Substitutions in an antibody Fv modelled against an Hfx-Cass5 domain protein

The target was an integron cassette protein from Gammaproteobacteria that contains an Hfx-Cass5 domain. All structures and outcomes below were computed rather than measured, and remain unverified predictions.

Target sequence: MEIEEISKVEILDNEEMHIVLASGGKPGYQMIYREASEVYWDNERKSFKAPAPRKWSYADWFHHIVKVTHSCSIKLVLVNSTQWVNVPSEVKAGICAK

Starting Fv: VH: EVQLQQSGPELVKPGASVKMSCKASGYTNTFSFIHWVKQKPGQGLEWIGYIYTDETLIKYNEKFKGKATLTSDKSSSTAYMELSSLTSEDSAVYYCARRLNLNYWGQGTLVTVSA VL: DIVMTQSPATLSVTPGDRVSLSCRASQSVGDKLHWYRQKSHESPRLLIKYASELESGIPSRFSGSGSGSDFTLSINSVEPEDVGVYYCQNPNVDLYTFGSGTKLEIK

Backbone model:
């Protein structure tokens, strides 16, 4: 199980949610899409992403990416230094709630 | 490329409600932010709020809570705004706009509140 | 709440002039400031994102600068089609705020 600290949670101008890794990731993350999971690695942004889900909130979008990466032996963790960019306060609250 | 088509002008009496529409066409993205912006005649722009498609996120400027209600219908790619308890202060052009950066704007809906 | 104050309120120019429009935020907003132009009887149009990034399709005579609380939109050679009202905006996803506007007129 690889532990990856999240440096940033970002909603881009194209409205995709990106979960950026503090480590900058690993080369093998390019192959994550081979899981039947619809999660991809963006090597330029050093982030995990997914295509726009059909009827999902941004909190559901975040948890989907976390669940799929966990099934690929990658544990994404939020830390106190995690930055939140263009993320509405209600979305952040929903992501951080259990 | 996205085009936003807004419903036609409304002439309404004080105390009534009005519901206007903003239909998106010319795109394939099933999710987007739709903003609503008020402009009184000869005045500036005032942000009302936004809705994220299928109502999974709705945000209001505090000034418009209780005045404006945002809804949407994903199957028709249409967003709606309802204004309640109308007064002369609600007479304005109301724009919808799309994306986080309000890149695409509708043509506006004129609402006139007249006794 | 952030108040966006634009100056001057009205600016009368001759085609070909270089002009600068000012926007001041009541608090620091970093680079989170956009510029829009609204021509008479038209919807606003996004010109500049994040203080200095030119929106696709906008002529290169438009530029933006500044950070924090003081921002400037520049037009290096005004054309007659640039007549309209210019608005700055702080695109905070919890509360979008527009500035008071600067009306640009041709003499």
């Amino acid at each position: 199980m690889e532990i990856e600290e999240i440096s940033k949670v970002e909603i881009l101008d194209n409205e995709e949610m990106h979960i950026v890794l503090a480590s900058g990731g690993k080369p093998g993350y390019q192959m994550i899409y081979r899981e039947a999971s619809e999660v991809y690695w963006d090597n330029e942004r050093k982030s995990f992403k997914a295509p726009a889900p059909r009827k999902w909130s941004y909190a559901d979008w975040f948890h989907h990416i976390v669940k799929v990466t966990h099934s690929c032996s990658i544990k994404l963790v939020l830390v106190n230094s995690t930055q939140w960019v263009n993320v509405p306060s209600e979305v952040k609250a929903g992501i951080c709630a259990k | 490329e996205v085009q936003l088509q807004q419903s036609g002008p409304e002439l309404v009496k004080p105390g009534a409600s009005v519901k206007m529409s903003c239909k998106a066409s010319g795109y394939t993205n099933t999710f987007s932010f739709i903003h609503w912006v008020k402009q009184k005649p000869g005045q500036g722009l005032e942000w009302i709020g936004y809705i994220y498609t299928d109502e999974t996120l709705i945000k209001y400027n505090e000034k418009f809570k209780g005045k404006a209600t945002l809804t949407s219908d994903k199957s028709s790619s249409t967003a709606y705004m309802e204004l309640s308890s109308l007064t002369s202060e609600d007479s304005a052009v109301y724009y919808c706009a799309r994306r986080l950066n309000l890149n695409y704007w509708g043509q506006g809906t004129l609402v006139t509140v007249s006794a | 709440d952030i108040v966006m104050t634009q100056s001057p309120a009205t600016l009368s120019v001759t085609p070909g002039d270089r002009v600068s429009l000012s926007c001041r935020a009541s608090q620091s907003v970093g680079d989170k400031l956009h510029w829009y132009r609204q021509k008479s009887h038209e919807s606003p149009r996004l010109l500049i994102k994040y203080a200095s990034e030119l929106e696709s399709g906008i002529p290169s005579r438009f530029s933006g600068s500044g950070s924090g609380s003081d921002f400037t939109l520049s037009i290096n050679s005004v054309e007659p089609e640039d007549v309209g009202v210019y608005y700055c905006q702080n695109p905070n996803v919890d509360l979008y705020t527009f500035g008071s506007g600067t009306k640009l007129e041709i003499k």

Residues are numbered sequentially along each chain, not by an antibody numbering scheme. The starting Fv sat across three stretches of the target: a strand and loop from Ile11 to Glu15, the region from Arg54 to Tyr58, and a loop running into a helix from Asn86 to Val91.

Heavy-chain Phe31, Phe33, Tyr52, Leu57 and Leu100 supplied nonpolar contacts, while light-chain Val93 lay against target Asn86, Val87 and Pro88. Target Asp13 formed hydrogen bonds with heavy-chain Asn101 and light-chain Tyr50, and a salt bridge with light-chain Lys49. Heavy-chain Lys59 paired with target Glu90, and light-chain Asp94 hydrogen-bonded to target Ser89. Each candidate was made from, and compared with, the best design up to that point, called the parent.

1. Light-chain D94W, in CDR-L3, lowered predicted affinity. Asp94 had hydrogen-bonded to both the side chain and backbone of target Ser89, although it lay near the like charge of Glu90. With tryptophan the Fv adopted a different pose, in which the ring rested against target Arg54, Lys55, Trp56 and Trp61. This new packing apparently did not make up for the original arrangement, and the starting design remained the parent.

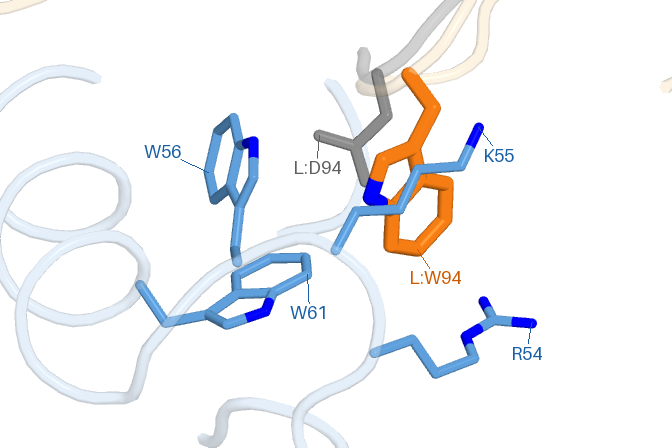
Light-chain D94W near target Arg54, Lys55, Trp56 and Trp61, with the old binder laid onto the new pose and, as in all close-ups, the old side chain gray, the new one orange and target residues blue. Throughout, dashed lines are the polar contacts of just the one model drawn; the text counts only contacts that most of the models share.

2. With heavy-chain D54L and T56N, both in CDR-H2, the modelled interface deteriorated sharply. Asp54 had only grazed target Arg54 and Lys55, and Thr56 had been similarly marginal at Trp56 and Ser57. The candidate could not be placed reliably on the target. Such light contacts do not explain so large an effect, and neither substitution could be singled out. Both were dropped.

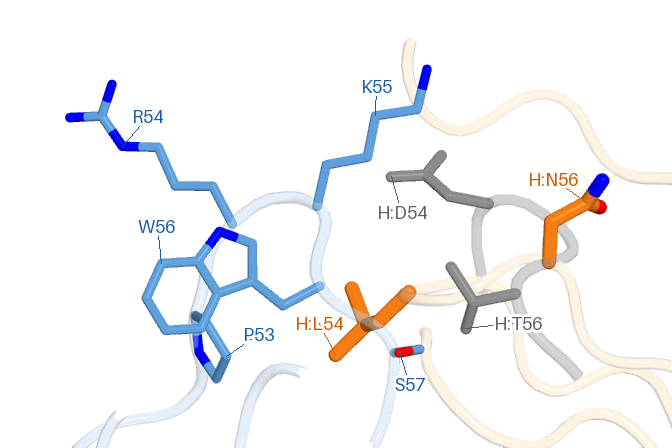
Heavy-chain D54L and T56N laid onto the parent's pose, beside target Pro53 through Ser57.

3. Heavy-chain F33W and D54S together were predicted to stabilize the complex. In CDR-H1, Phe33 had lain against target Glu15 and Tyr58, whereas the larger Trp33 kept Glu15 and touched Pro88 instead. In CDR-H2, Ser54 replaced the aspartate's glancing contacts with a hydrogen bond to the backbone of target Arg54. A broader ring and a small hydroxyl able to approach the backbone could each have contributed, but their effects were not separated. Both were carried forward in the new parent.

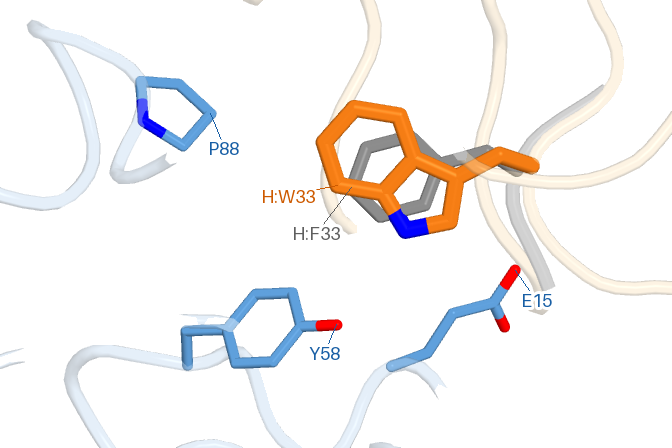
Heavy-chain F33W with target Glu15, Tyr58 and Pro88.

4. Heavy-chain E55S and L100Q made the modelled interaction much weaker. Glu55, in CDR-H2, had no consistent contact with the target, while Leu100, in CDR-H3, rested against target Asn86 in this parent. No dependable pose emerged for the pair. Leu100 was the more obvious suspect because it touched the target, but this candidate alone could not show that. The parent was retained.

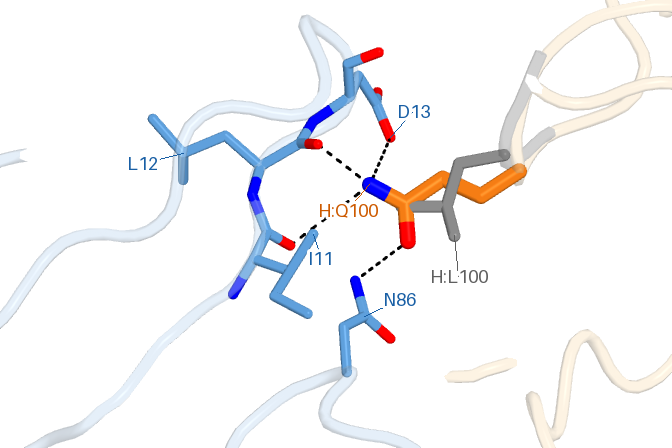
Heavy-chain L100Q with target Ile11, Leu12, Asp13 and Asn86.

5. Heavy-chain L100Q on its own was predicted to be very harmful. The leucine that had met target Asn86 was again replaced by a polar amide, and again the binding mode was uncertain. L100Q was therefore sufficient for a large loss, although the effect of E55S remained unknown. Glutamine is costlier to remove from water than leucine, which may make it a poor fit for a packing position. Leu100 stayed.

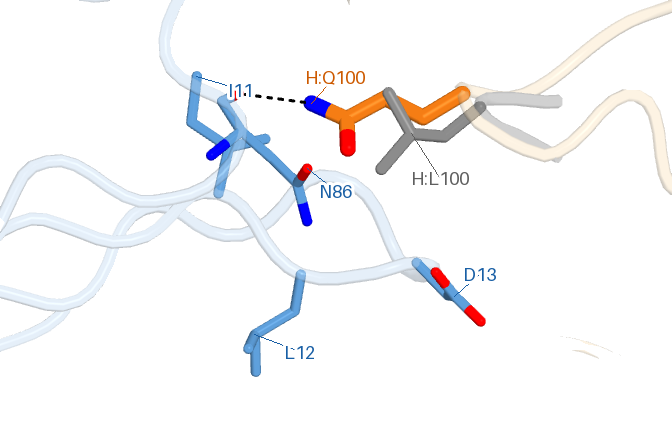
Heavy-chain L100Q as a single substitution, near target Ile11, Leu12, Asp13 and Asn86.

6. For heavy-chain L57V and I58V, in CDR-H2, predicted affinity was far lower. Leu57 had contacted target Pro88, whereas Ile58 had no persistent partner on the target. The candidate yielded no trustworthy pose. Valine is shorter than leucine and branches closer to the backbone, so it may have failed to reach the proline, though an effect of I58V on the loop could not be excluded. Neither was kept.

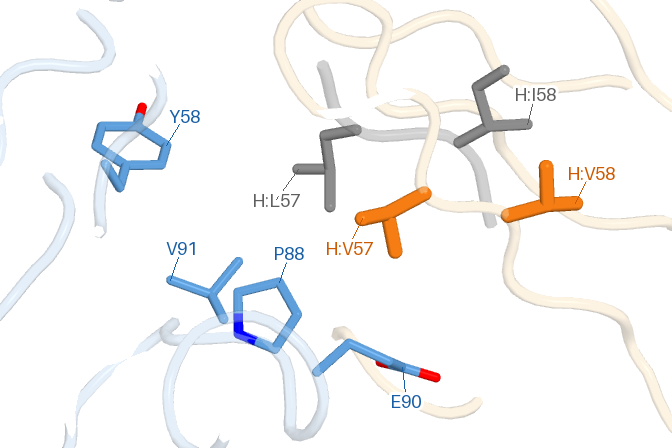
Heavy-chain L57V and I58V near target Tyr58, Pro88, Glu90 and Val91.

7. Light-chain Y50R, in CDR-L2, improved the modelled interface. The tyrosine had formed a hydrogen bond with target Asp13, and the arginine formed a salt bridge with the same residue. A guanidinium group offers both hydrogen-bond donors and a positive charge to a carboxylate, which probably accounted for the gain. This candidate became the parent.

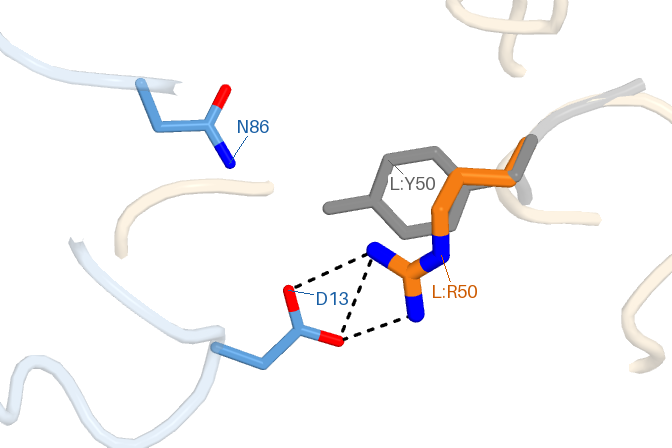
Light-chain Y50R with target Asp13 and Asn86.

8. Heavy-chain S54W combined with light-chain K32T was predicted to destabilize the complex severely. Trp54 lay against target Pro53 and Arg54 in place of the serine's hydrogen bond to the Arg54 backbone. In CDR-L1, Thr32 lost the lysine's hydrogen bond to target Asn86 and found no regular partner. Heavy-chain Glu55 gained contacts with target Ser57 and Tyr58, but heavy-chain Tyr52, Thr56 and Lys59 lost contacts with Pro53, Ser57 and Glu90, respectively. The cost could not be divided between the substitutions, and both were discarded.

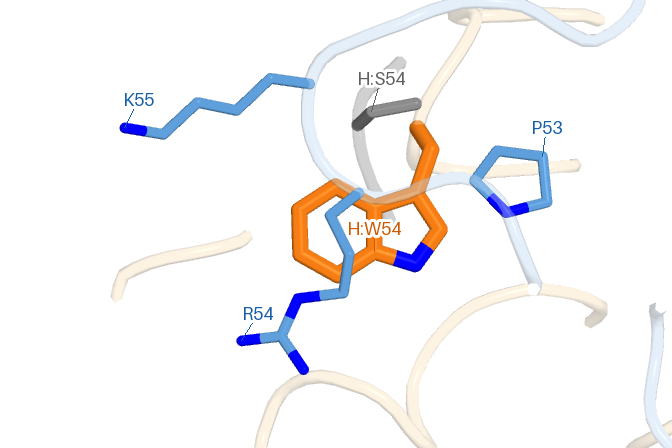
Heavy-chain S54W beside target Pro53, Arg54 and Lys55.

9. With heavy-chain Y52M, in CDR-H2, the modelled interaction got stronger. Tyr52 had rested on target Pro53 and hydrogen-bonded to its backbone. Met52 instead packed against target Glu15 and Tyr58, and the pose shifted. Heavy-chain Trp33 exchanged its packing on Glu15 and Pro88 for Ile11, while heavy-chain Ser32 traded a hydrogen bond to Glu15 for one to the Asp13 backbone, and now lay against Glu15. The slimmer, flexible methionine may have let the heavy chain settle more closely along this stretch. Met52 was carried into the new parent.

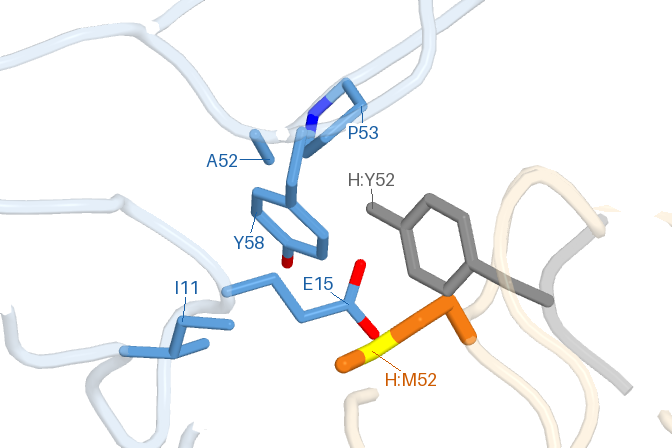
Heavy-chain Y52M with target Ile11, Glu15, Ala52, Pro53 and Tyr58.

10. Heavy-chain L100Q, made in the Met52 parent, gave lower predicted affinity. Leu100 now contacted target Leu12, Asp13 and Asn86, and its backbone hydrogen-bonded to Asp13. Glutamine retained only the Asn86 contact. The pose moved, and heavy-chain Ser32 and Trp33 lost their hydrogen bonds to the target backbone at Asp13 and Leu12. The penalty was smaller than in the earlier parent but again suggested a preference for a nonpolar side chain, so Leu100 was retained.

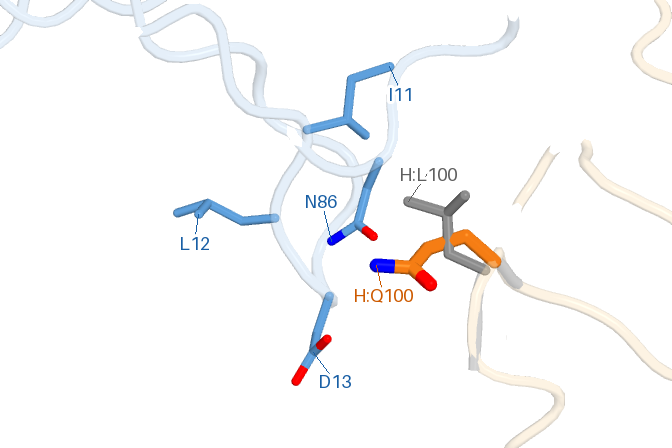
Heavy-chain L100Q near target Ile11, Leu12, Asp13 and Asn86, with the old binder laid onto the new pose.

11. Heavy-chain L57D was predicted to be strongly harmful. In this parent, Leu57 sat against a largely nonpolar patch formed by target Tyr58, Pro88 and Val91. The aspartate candidate had no reliable placement. A carboxylate would be expected to suit that patch poorly, particularly with target Glu90 nearby. The parent was unchanged.

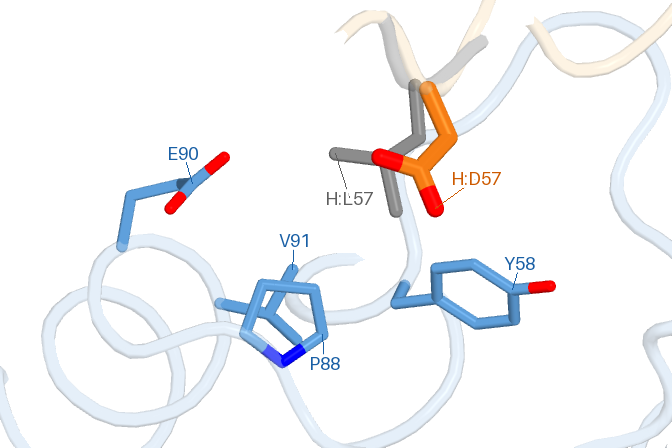
Heavy-chain L57D laid onto the parent's pose, near target Tyr58, Pro88, Glu90 and Val91.

12. After light-chain D94F, the modelled interface deteriorated greatly. Asp94 had packed against target Pro88 and Ser89 while holding the serine through side-chain and backbone hydrogen bonds. Phenylalanine removed the like charge near Glu90, but its ring could not replace those bonds, and no convincing pose was found. As with tryptophan, the lost polar contacts seemed to outweigh any relief of repulsion. Asp94 was kept.

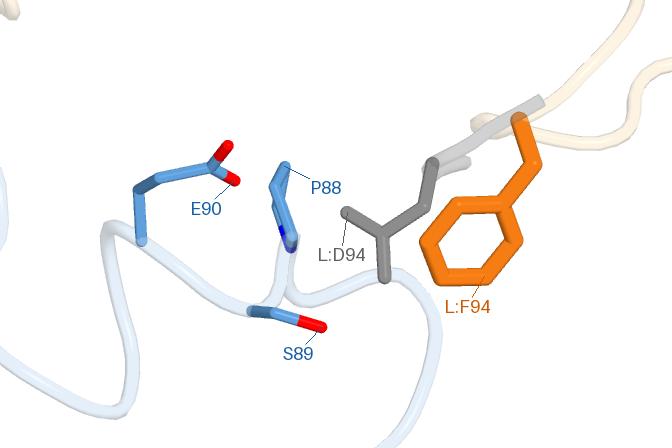
Light-chain D94F with target Pro88, Ser89 and Glu90.

13. Heavy-chain L57A left the modelled interaction far weaker. Alanine maintained none of the leucine's contacts with target Tyr58, Pro88 and Val91. As the pose shifted, heavy-chain Trp33 moved from Ile11 back to Glu15 and Pro88, and heavy-chain Ser32 lost its hold on Asp13 and Glu15. A hydrogen bond from heavy-chain Asn101 to Asp13 did not compensate. Because alanine adds no charge, the result suggested that this position needed nonpolar bulk and reach. The substitution was not adopted.

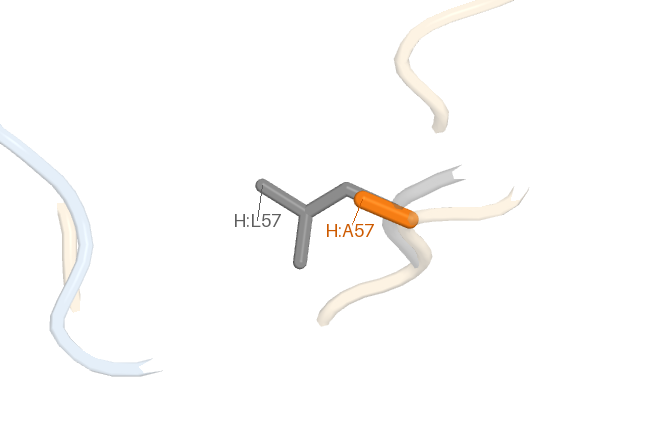
Heavy-chain L57A with the old binder laid onto the new pose and no target residue near enough to be drawn.

14. Heavy-chain T53S and L100Q were predicted to destabilize the complex to a large degree. Thr53, in CDR-H2, had packed against target Glu15 and hydrogen-bonded to it through both side chain and backbone. Ser53 made no lasting contact, despite keeping a hydroxyl, and Gln100 again touched only Asn86 in a shifted pose. The loss exceeded that from L100Q alone in the same parent, suggesting that the threonine's methyl group helped to position it at Glu15. T53S was not examined alone, and neither substitution was kept.

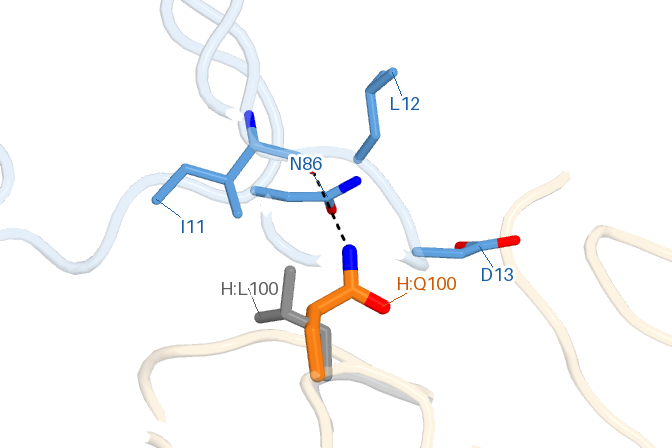
Heavy-chain L100Q from the T53S and L100Q pair, near target Ile11, Leu12, Asp13 and Asn86, with the old binder laid onto the new pose.

15. Light-chain D94S reduced predicted affinity substantially. Although small and polar, serine did not sustain the aspartate's contacts with target Pro88 and Ser89. The pose was displaced, and heavy-chain Ser32 and Trp33 again lost their hydrogen bonds to the target backbone. Bulk alone therefore could not explain all the losses at position 94. More likely, the carboxylate had a reach and geometry for Ser89 that none of the replacements matched. The parent was retained.

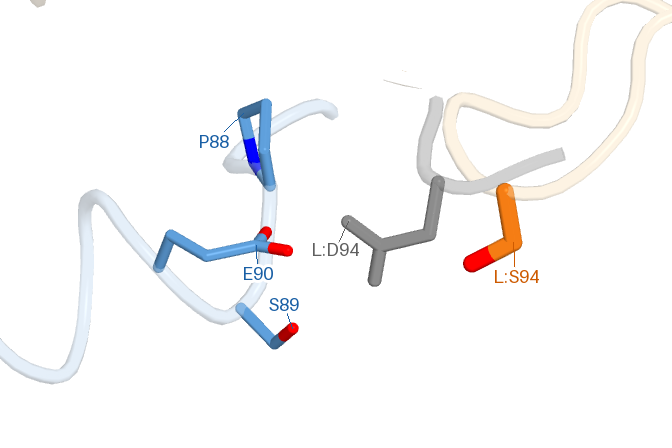
Light-chain D94S with target Pro88, Ser89 and Glu90.

The best design overall was candidate 9, which carried heavy-chain F33W, Y52M and D54S and light-chain Y50R. Its predicted affinity was far higher than that of the starting Fv, and its interface was modelled with confidence.

Final Fv: VH: EVQLQQSGPELVKPGASVKMSCKASGYTNTFSWIHWVKQKPGQGLEWIGYIMTSETLIKYNEKFKGKATLTSDKSSSTAYMELSSLTSEDSAVYYCARRLNLNYWGQGTLVTVSA VL: DIVMTQSPATLSVTPGDRVSLSCRASQSVGDKLHWYRQKSHESPRLLIKRASELESGIPSRFSGSGSGSDFTLSINSVEPEDVGVYYCQNPNVDLYTFGSGTKLEIK

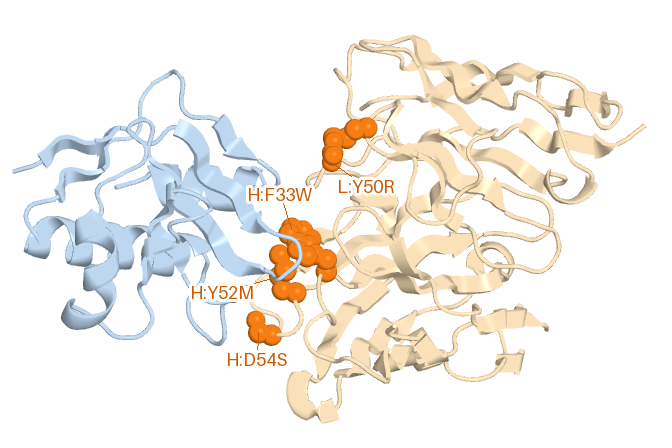
The whole final complex, with the target in pale blue, the binder in pale orange and the side chains that differ from the start as orange spheres.

Along target Ile11 to Glu15, the predictions favored close packing combined with hydrogen bonds, several involving backbone. Heavy-chain Ser32, Trp33, Thr53, Arg99 and Leu100 covered this stretch, with flexible Met52 spanning Glu15 and Tyr58. Light-chain Arg50 was favored over tyrosine when it paired with Asp13, although that salt bridge was not among the contacts of the final pose. Beside target Pro53 and Arg54, the preferred design had a small hydrogen-bonding serine at heavy-chain position 54, though that position was never varied alone.

On the target's Tyr58, Pro88 and Val91 patch, the predictions favored a full-length nonpolar side chain, heavy-chain Leu57. Next to it, light-chain Val93 covered Asn86 to Pro88, heavy-chain Lys59 paired with Glu90, and light-chain Asp94 held Ser89. The predictions argued against shortening or charging heavy-chain position 57, placing polar glutamine at heavy-chain position 100, and probably trimming heavy-chain Thr53 to serine. They also disfavored replacing light-chain Asp94 with an aromatic residue or serine, despite its like charge near target Glu90.